Nanobody variants against a Paenibacillus WYL domain-containing protein

Target, a WYL domain-containing protein from Paenibacillus (possibly one domain of it): MSVKELEKLIGQVIEIIYEDKSGNITQRRVEVHGIKGGLLRATCLTTGGPRVFRTANILAWRQAKARYAG

Starting nanobody, numbered sequentially rather than by an antibody scheme: EVQLVESGGRLVRTGGSLRLSCAASGFISRIYTMGWFRQAPGKEREVVAAISVKRGSKWHADSVKGRFTISRDNAKNTVYLQMNSLKPEDTAVYYCAARAAGDNEWGMKRYWGQGTQVTVSS

Predicted starting complex, target first:
């Protein structure tokens, strides 16, 4: 994925499938704030708070629908 | 860098079974995850299943849970998708994907195979 493609994710809502340190796998909707050094800084819309995700632990991702429904 | 080769797609009847394979070669020591995606005609590519290479943790999309199982043979650097109880809506091109350490700001690159066609007839 190019730098230009990464920059397009900033400000967008994506769905990620994430493996945490304990091996738990969750599906989360996150609003991306930055991607640097193997870390994704985001707001987790499922839990409502800021989170940092290791990109190596993202098993899969896709763009979600716009958060404005209507 | 990384090459992915899928095989096993074919025509099967509703209710049938099929096993897809994806062999990884090249610079494979940096692969962190592998997975299967599919794209039906006129639809966006969607994730079907994923596996963590290091931990072996597995994930399956709700639409395929209980019917499809991802697995990996570490010795062969090959992932599989066992597909049971196939339905016409499973008809799609299935793509193997890998995420590996890279030099971009994600810290990861994604690689795709060529795709293998699965057709489920009624």
């Amino acid at each position: 994925m190019s730098v230009k493609e990464l920059e397009k994710l900033i400000g967008q809502v994506i769905e990620i499938i994430y493996e945490d340190k304990s091996g738990n796998i969750t599906q989360r909707r996150v609003e991306v704030h930055g991607i640097k050094g193997g870390l994704l800084r985001a707001t987790c819309l499922t839990t409502g708070g800021p989170r940092v995700f290791r990109t190596a632990n993202i098993l899969a991702w896709r763009q979600a629908k716009a958060r404005y429904a209507g | 860098e990384v090459q992915l080769v899928e095989s096993g797609g074919r025509l099967v009847r509703t209710g049938g079974s099929l096993r897809l394979s994806c062999a990884a070669s090249g610079f494979i020591s940096r692969i962190y995850t592998m997975g299967w995606f599919r794209q039906a005609p006129g639809k966006e590519r969607e994730v079907v299943a994923a596996i963590s290479v290091k931990r072996g943790s597995k994930w399956h999309a709700d639409s395929v849970k209980g019917r499809f199982t991802i697995s990996r043979d570490n010795a062969k650097n090959t992932v599989y998708l066992q597909m049971n109880s196939l339905k016409p809506e499973d008809t799609a091109v299935y793509y193997c994907a890998a995420r590996a350490a890279g030099d971009n700001e994600w810290g990861m690159k994604r690689y795709w195979g060529q795709g293998t066609q699965v057709t489920v007839s009624s």

All structures and binding outcomes here are predicted, not measured.

1. T33G in CDR1 and E105V in CDR3 come out far ahead of the starting design in the prediction. Glycine gives up most of threonine's contact with target L59, and valine, like the glutamate before it, only grazes the target's G37–G38 loop. The nanobody settles differently, bringing its framework F37 against target A60 and W61 and its E44 into a salt bridge with target R62, while a few other contacts lapse. The gain may come from this reseating, though neither mutation can be credited alone. This variant becomes the parent, the design on which further mutations are made.

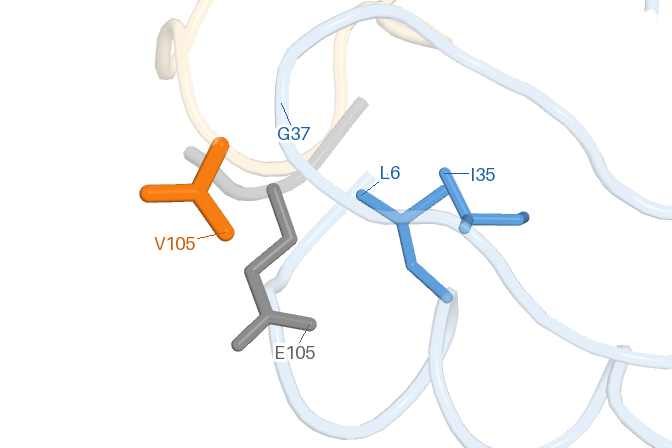
E105V near target L6, I35 and G37, with the old side chain gray, the new one orange and target residues blue. These views use one predicted model apiece and draw its polar contacts as dashes; the description keeps to bonds found in a majority of the models.

2. W59N in CDR2 and R110V in CDR3 fall far behind the parent in the prediction. The tryptophan lies across target strand residues I17, I25 and Q27, while the arginine rests against target W61 and hydrogen-bonds to its backbone. The variant cannot be placed reliably on the target, plausibly because both replacements are too short to cover those surfaces. The parent stays.

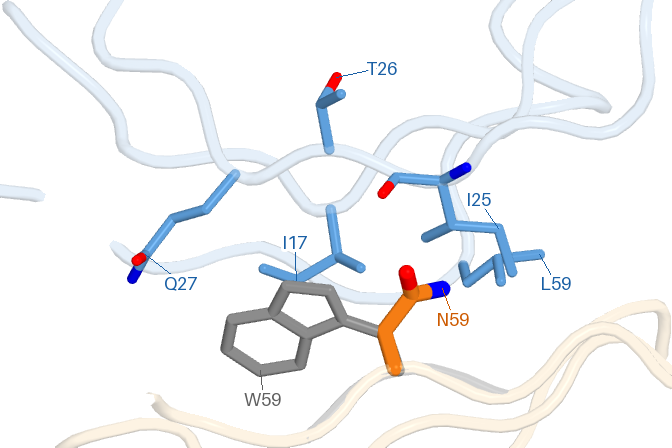
W59N laid onto the parent's pose, beside target I17, I25, Q27 and L59.

3. With S52G in CDR2 and R99K in CDR3, the prediction puts the variant far behind, and it is dropped. In the parent, S52 hydrogen-bonds to target E19, and R99 to the backbone of target T55 and I58. Glycine has no hydroxyl, and lysine keeps the charge without arginine's broad array of hydrogen-bond donors. Either loss could matter, but there is no dependable model of the complex to inspect.

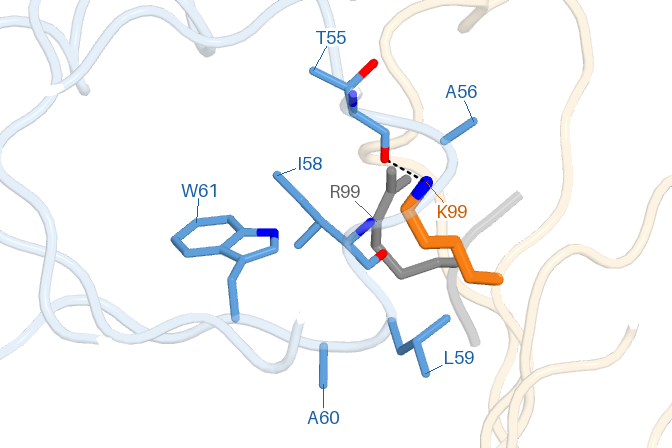
R99K beside the target stretch from T55 to W61.

4. R110F comes out far behind in the prediction and is not kept. Phenylalanine still meets target W61 and also touches A60, but it cannot make arginine's hydrogen bond to the W61 backbone. Binder A50 also loses target I17, and binder M108 loses target I35. Nonpolar contact appears to be a poor substitute for a polar bond to this strand.

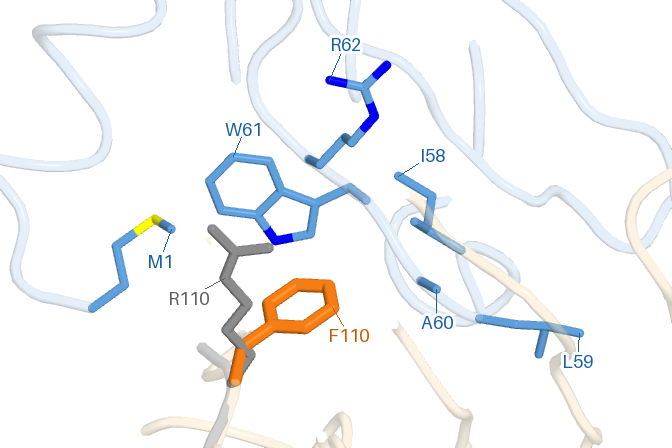
R110F with target M1 and residues I58 to R62.

5. V105E and G107S, both in CDR3, land behind the parent in the prediction. The restored glutamate makes more contact than valine, lying against target K36 and G37 and hydrogen-bonding to the G37 backbone. Serine loses glycine's faint touch on target T55, and binder W106 parts from target V3. The cost of stripping water from a carboxylate, or the loss of glycine's flexibility, may outweigh the new bond. Neither mutation is retained.

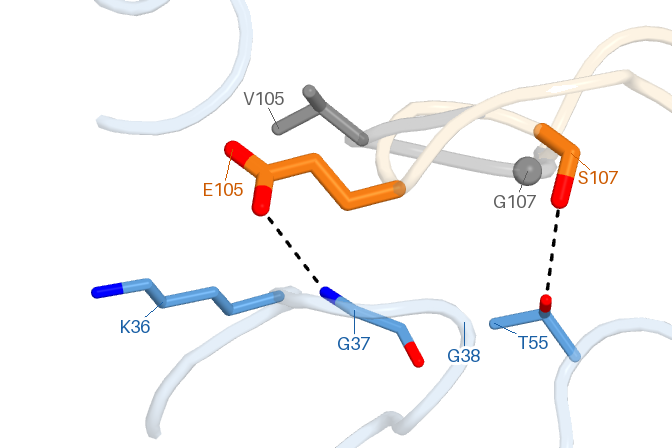
V105E and G107S near target K36, G37, G38 and T55.

6. R110S leaves the design far behind in the prediction, so arginine stays. No reliable binding arrangement emerges, and serine is probably too short either to lie against target W61 or to reach its backbone. Read alongside step 4, this suggests that binder position 110 needs both length and a hydrogen-bond donor.

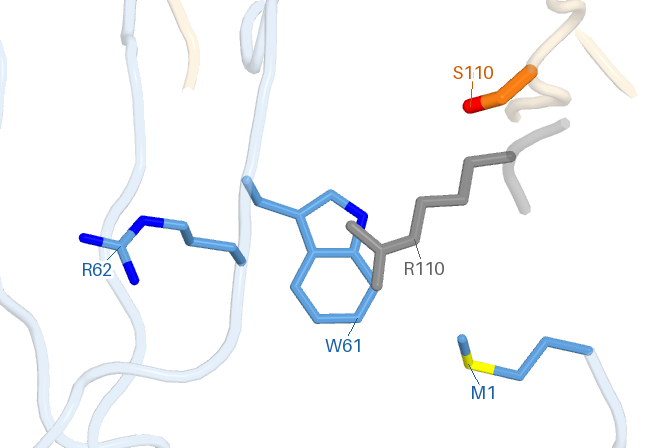
R110S beside target M1, W61 and R62.

7. S52N comes out ahead in the prediction and gives the new parent. Asparagine does what serine does, hydrogen-bonding to target E19 and touching L59, while binder S57 loses its contact with target I25. The longer amide may meet the carboxylate at a better distance or angle, but the contacts alone do not explain the gain.

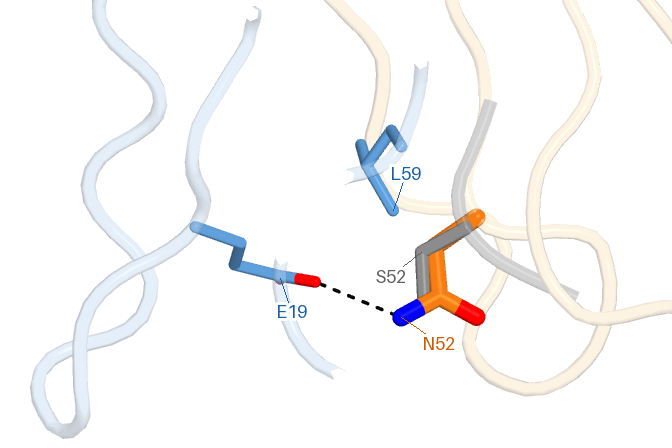
S52N with target E19 and L59.

8. The CDR1 pair Y32L and G33S moves ahead of the parent in the prediction, and both are carried forward. Leucine gives up tyrosine's hydrogen bond to the target T55 backbone and most of its contact with A56. Serine, however, sits against target L59 and bonds to its backbone, where glycine hardly reaches. Among other rearrangements, binder A50 gains target L59 and binder V105 gains target M1. A small donor at position 33 may more than repay the loss at 32, although the two are not tested separately.

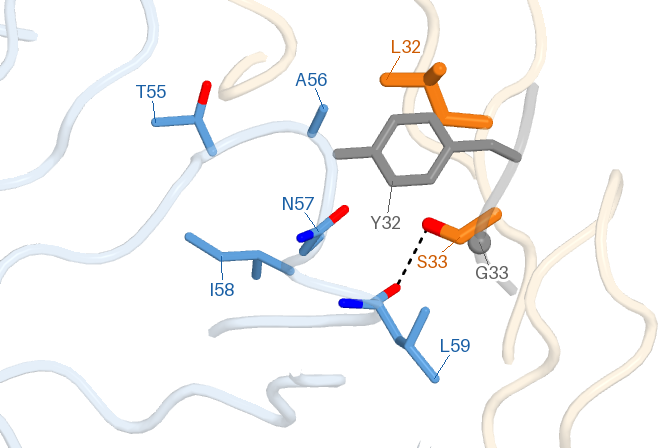
Y32L and G33S along target residues T55 to L59.

9. For N104I and V105I in CDR3, the predicted result is behind the parent, which stays. Binder position 104 touches target V3 with either side chain. In this parent V105 nestles against target M1, V3 and L6, whereas isoleucine only skims target G37 and G38. Extra hydrophobic bulk seems of little use if the loop no longer fits the target's N-terminus, and either mutation could be responsible.

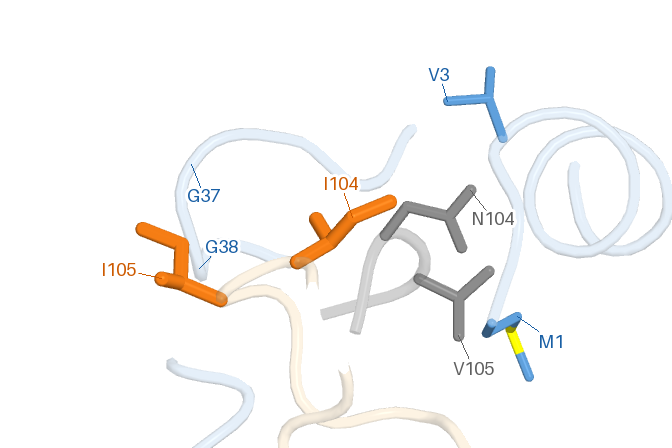
N104I and V105I near target M1, V3, G37 and G38, with the parent laid onto the new pose.

10. K58A in CDR2 drops far behind in the prediction and is discarded. The lysine only brushes target I25, alanine makes no consistent contact, and binder V105 loses target M1. These small changes do not account for so large a setback. An indirect role for the lysine, in loop shape or overall charge, is possible.

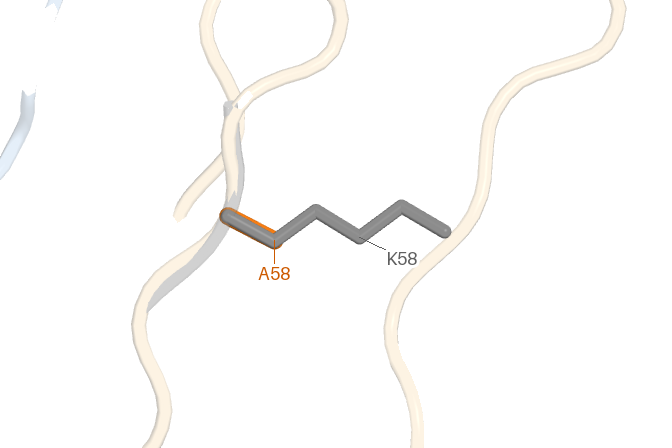
K58A with the parent laid onto the new pose and no target residue close enough to draw.

11. R55L in CDR2 and R99F in CDR3 together come out far behind in the prediction. Binder R55 forms a salt bridge with target E19, while leucine merely grazes target S22 and G23. Phenylalanine touches target L59 but lacks the bonds that R99 makes to the target backbone at T55 and I58. Binder V105 also leaves target M1 and V3. Both mutations put nonpolar groups where the target offers hydrogen-bond acceptors, a likely source of the penalty. The parent keeps both arginines.

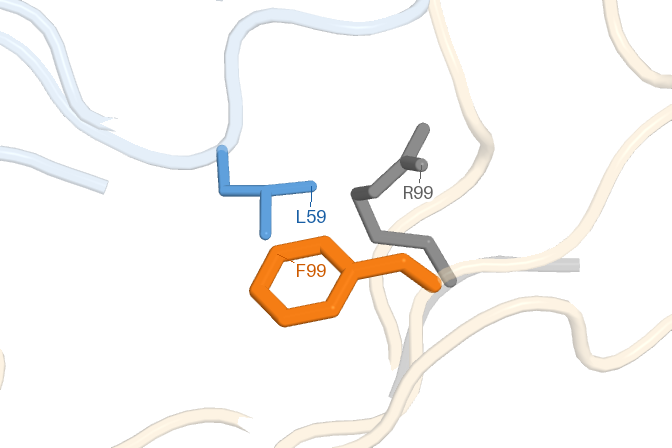
R99F beside target L59, with the parent laid onto the new pose.

12. The prediction places W59E far behind, so it is not adopted. The parent's indole ring covers target I17, I25 and Q27, and with glutamate there the complex has no convincing arrangement. A smaller, charged side chain is presumably a poor partner for this largely nonpolar strand surface. Unlike step 2, this step isolates binder position 59.

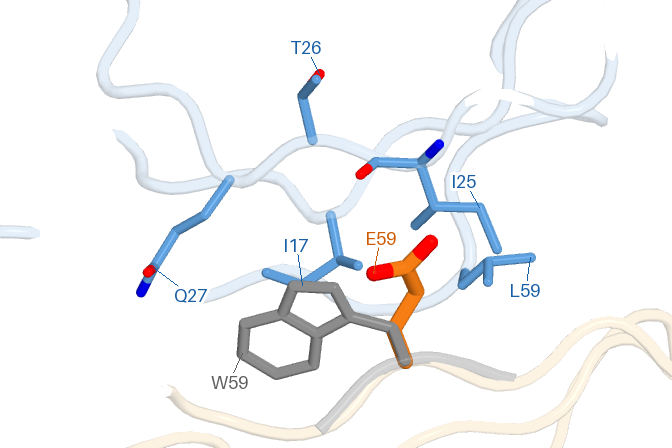
W59E laid onto the parent's pose, near target I17, I25, Q27 and L59.

13. V105G finishes behind the parent in the prediction, and valine is retained. Its contacts with target M1, V3 and L6 shrink to a faint touch on L6 when the side chain is removed. This supports a useful role for a compact hydrophobic group here, though glycine may also loosen CDR3.

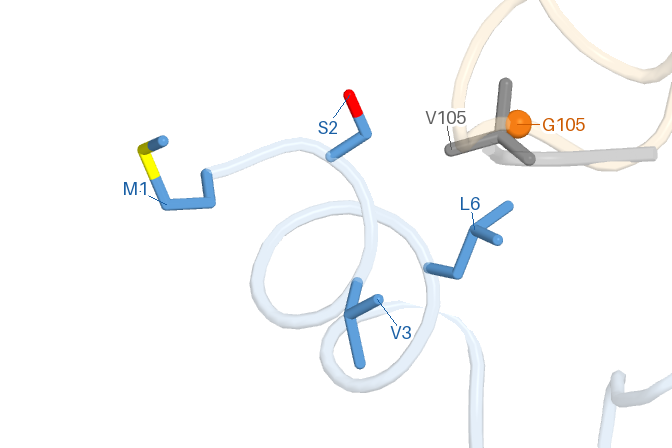
V105G beside target M1, S2, V3 and L6.

14. R99W with M108L, both in CDR3, comes out far behind in the prediction. Tryptophan keeps the backbone bond to target T55 and touches I58 and W61, but the bond from this position to I58 is gone. Leucine retains target I35 and T55 while losing methionine's contacts with L6 and W61, including a bond from the binder's main chain to W61. Branched leucine may fit less well than flexible methionine, and tryptophan may only partly imitate arginine. A new bond from binder S33 to the target I58 backbone does not rescue the pair, and the parent stays.

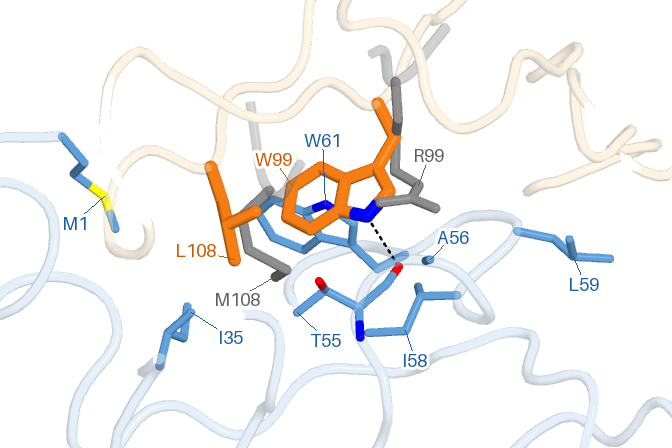
R99W and M108L among target residues including I35, T55, I58 and W61.

15. On its own, R55Q puts the design far behind in the prediction and is set aside. Glutamine is polar but neutral, so the salt bridge to target E19 disappears, leaving only light contact with target S22 and G23. The nanobody repositions, with its S33 and A50 leaving target L59 and S33 bonding to E19 instead. The charge pair therefore seems to help hold CDR1 and CDR2 in register.

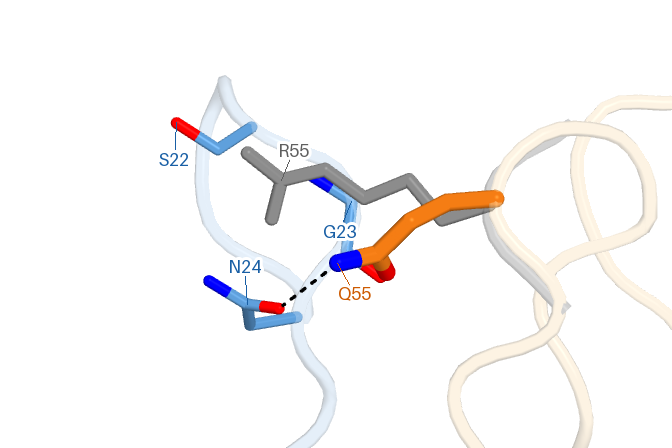
R55Q near target S22, G23 and N24, with the parent laid onto the new pose.

16. R55G in CDR2 and W106D in CDR3 end up far behind in the prediction, and neither is kept. Glycine has nothing to offer target E19. The parent's W106 lies against target L6, I35 and K36 through G38, with its main chain bonded to target T55, whereas aspartate just brushes target R54 in a different binding arrangement. Losing a salt bridge and a large hydrophobic anchor together probably leaves too little to hold the original orientation.

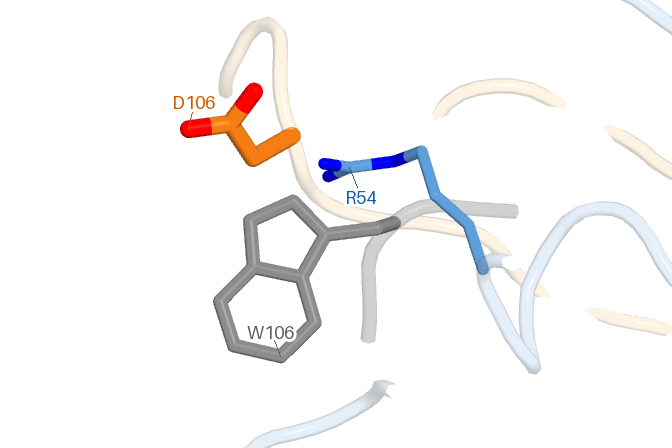
W106D near target R54, with the parent laid onto the new pose.

17. The CDR3 mutations W106E and K109F come out far behind in the prediction, leaving the parent unchanged. Glutamate trades tryptophan's broad contact for glancing ones with target M1, S2, T55 and A56. Binder position 109 moves from target M1 to L59 as the nanobody slides, and binder S33 and A50 lose L59. As in step 16, an acid seems ill suited to the tryptophan's nonpolar site, but both steps include a second mutation.

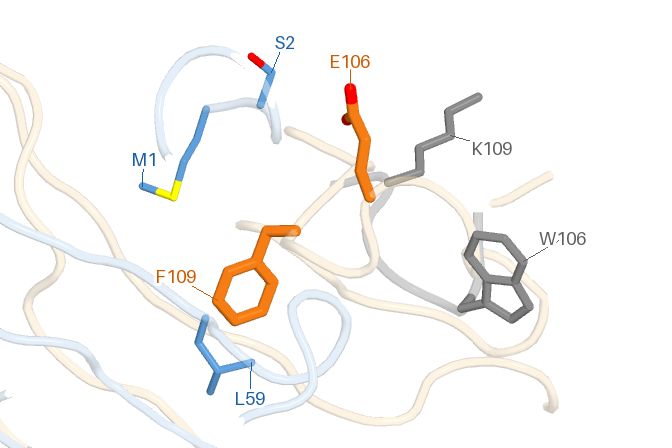
W106E and K109F near target M1, S2 and L59, with the parent laid onto the new pose.

18. W59Y in CDR2 plus R99I in CDR3 falls behind in the prediction and is not carried forward. Tyrosine preserves the contacts with target I17, I25 and Q27. Isoleucine only skims target I58 through W61 and cannot make arginine's bonds to the backbone. Elsewhere some contacts form, but binder V105 loses target M1 and V3. The missing bonds are the more obvious suspect, although this pair does not show that tyrosine is harmless.

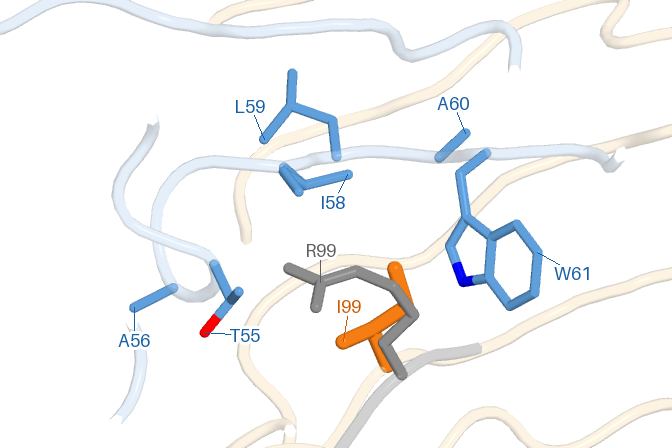
R99I beside target residues T55, A56 and I58 to W61.

19. S57F in CDR2 comes out far behind the parent in the prediction and is dropped. Serine hydrogen-bonds to target E19, whereas the phenyl ring lies against target G23 and N24. The nanobody moves much as in step 15, with its S33 and A50 coming off target L59. The lost hydroxyl, the added bulk or both probably disturb the polar cluster around E19.

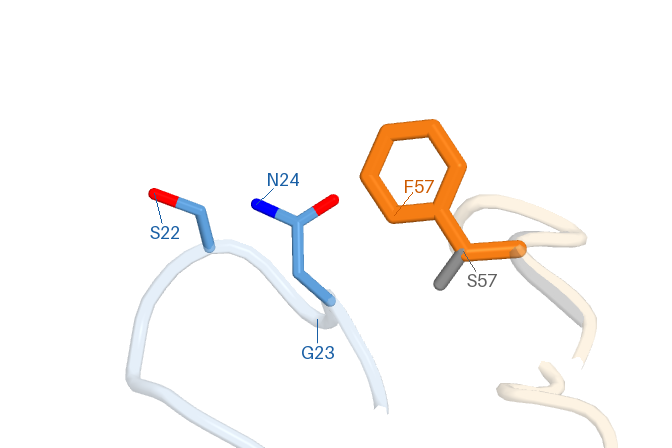
S57F near target S22, G23 and N24, with the parent laid onto the new pose.

The best design overall is the parent from step 8, which differs from the start by Y32L, T33S, S52N and E105V. It comes out far ahead of the start in the prediction, with a confidently modelled interface.

Its sequence: EVQLVESGGRLVRTGGSLRLSCAASGFISRILSMGWFRQAPGKEREVVAAINVKRGSKWHADSVKGRFTISRDNAKNTVYLQMNSLKPEDTAVYYCAARAAGDNVWGMKRYWGQGTQVTVSS

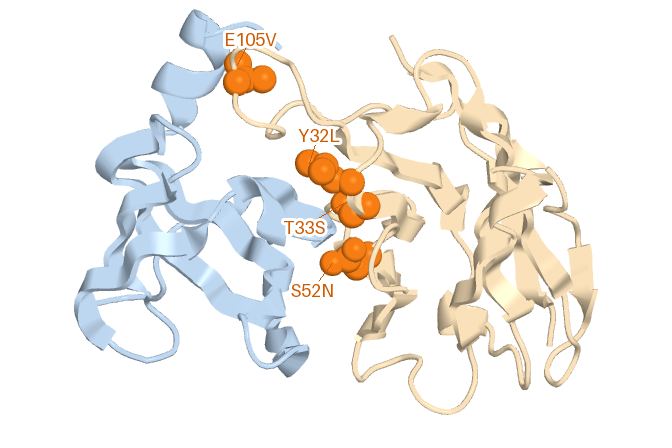
The whole final complex, with the target pale blue, the binder pale orange and side chains that differ from the start as orange spheres.

Against this target, the predictions favor a polar cluster around target E19, with a positive arginine at binder position 55 and compact hydrogen-bond donors at 52 and 57. They also favor donors that reach the target's backbone: binder S33 to L59, R99 to T55 and I58, and R110 to W61. The case for arginine rests on single mutations at 55 and 110, but only on paired ones at 99.

The target's nonpolar surfaces call for hydrophobic side chains of matching shape. A large aromatic at binder position 59 covers target I17 and I25, and framework F37 meets target A60 and W61. In CDR3, compact V105, bulky W106 and flexible M108 together cover the target's N-terminal residues and I35.

The predictions disfavor acids at binder positions 59 and probably 106, neutral replacements for the interface arginines, a bulky ring at 57 and removal of the side chain at 105. They also favor keeping binder K58, even though it makes almost no contact with the target.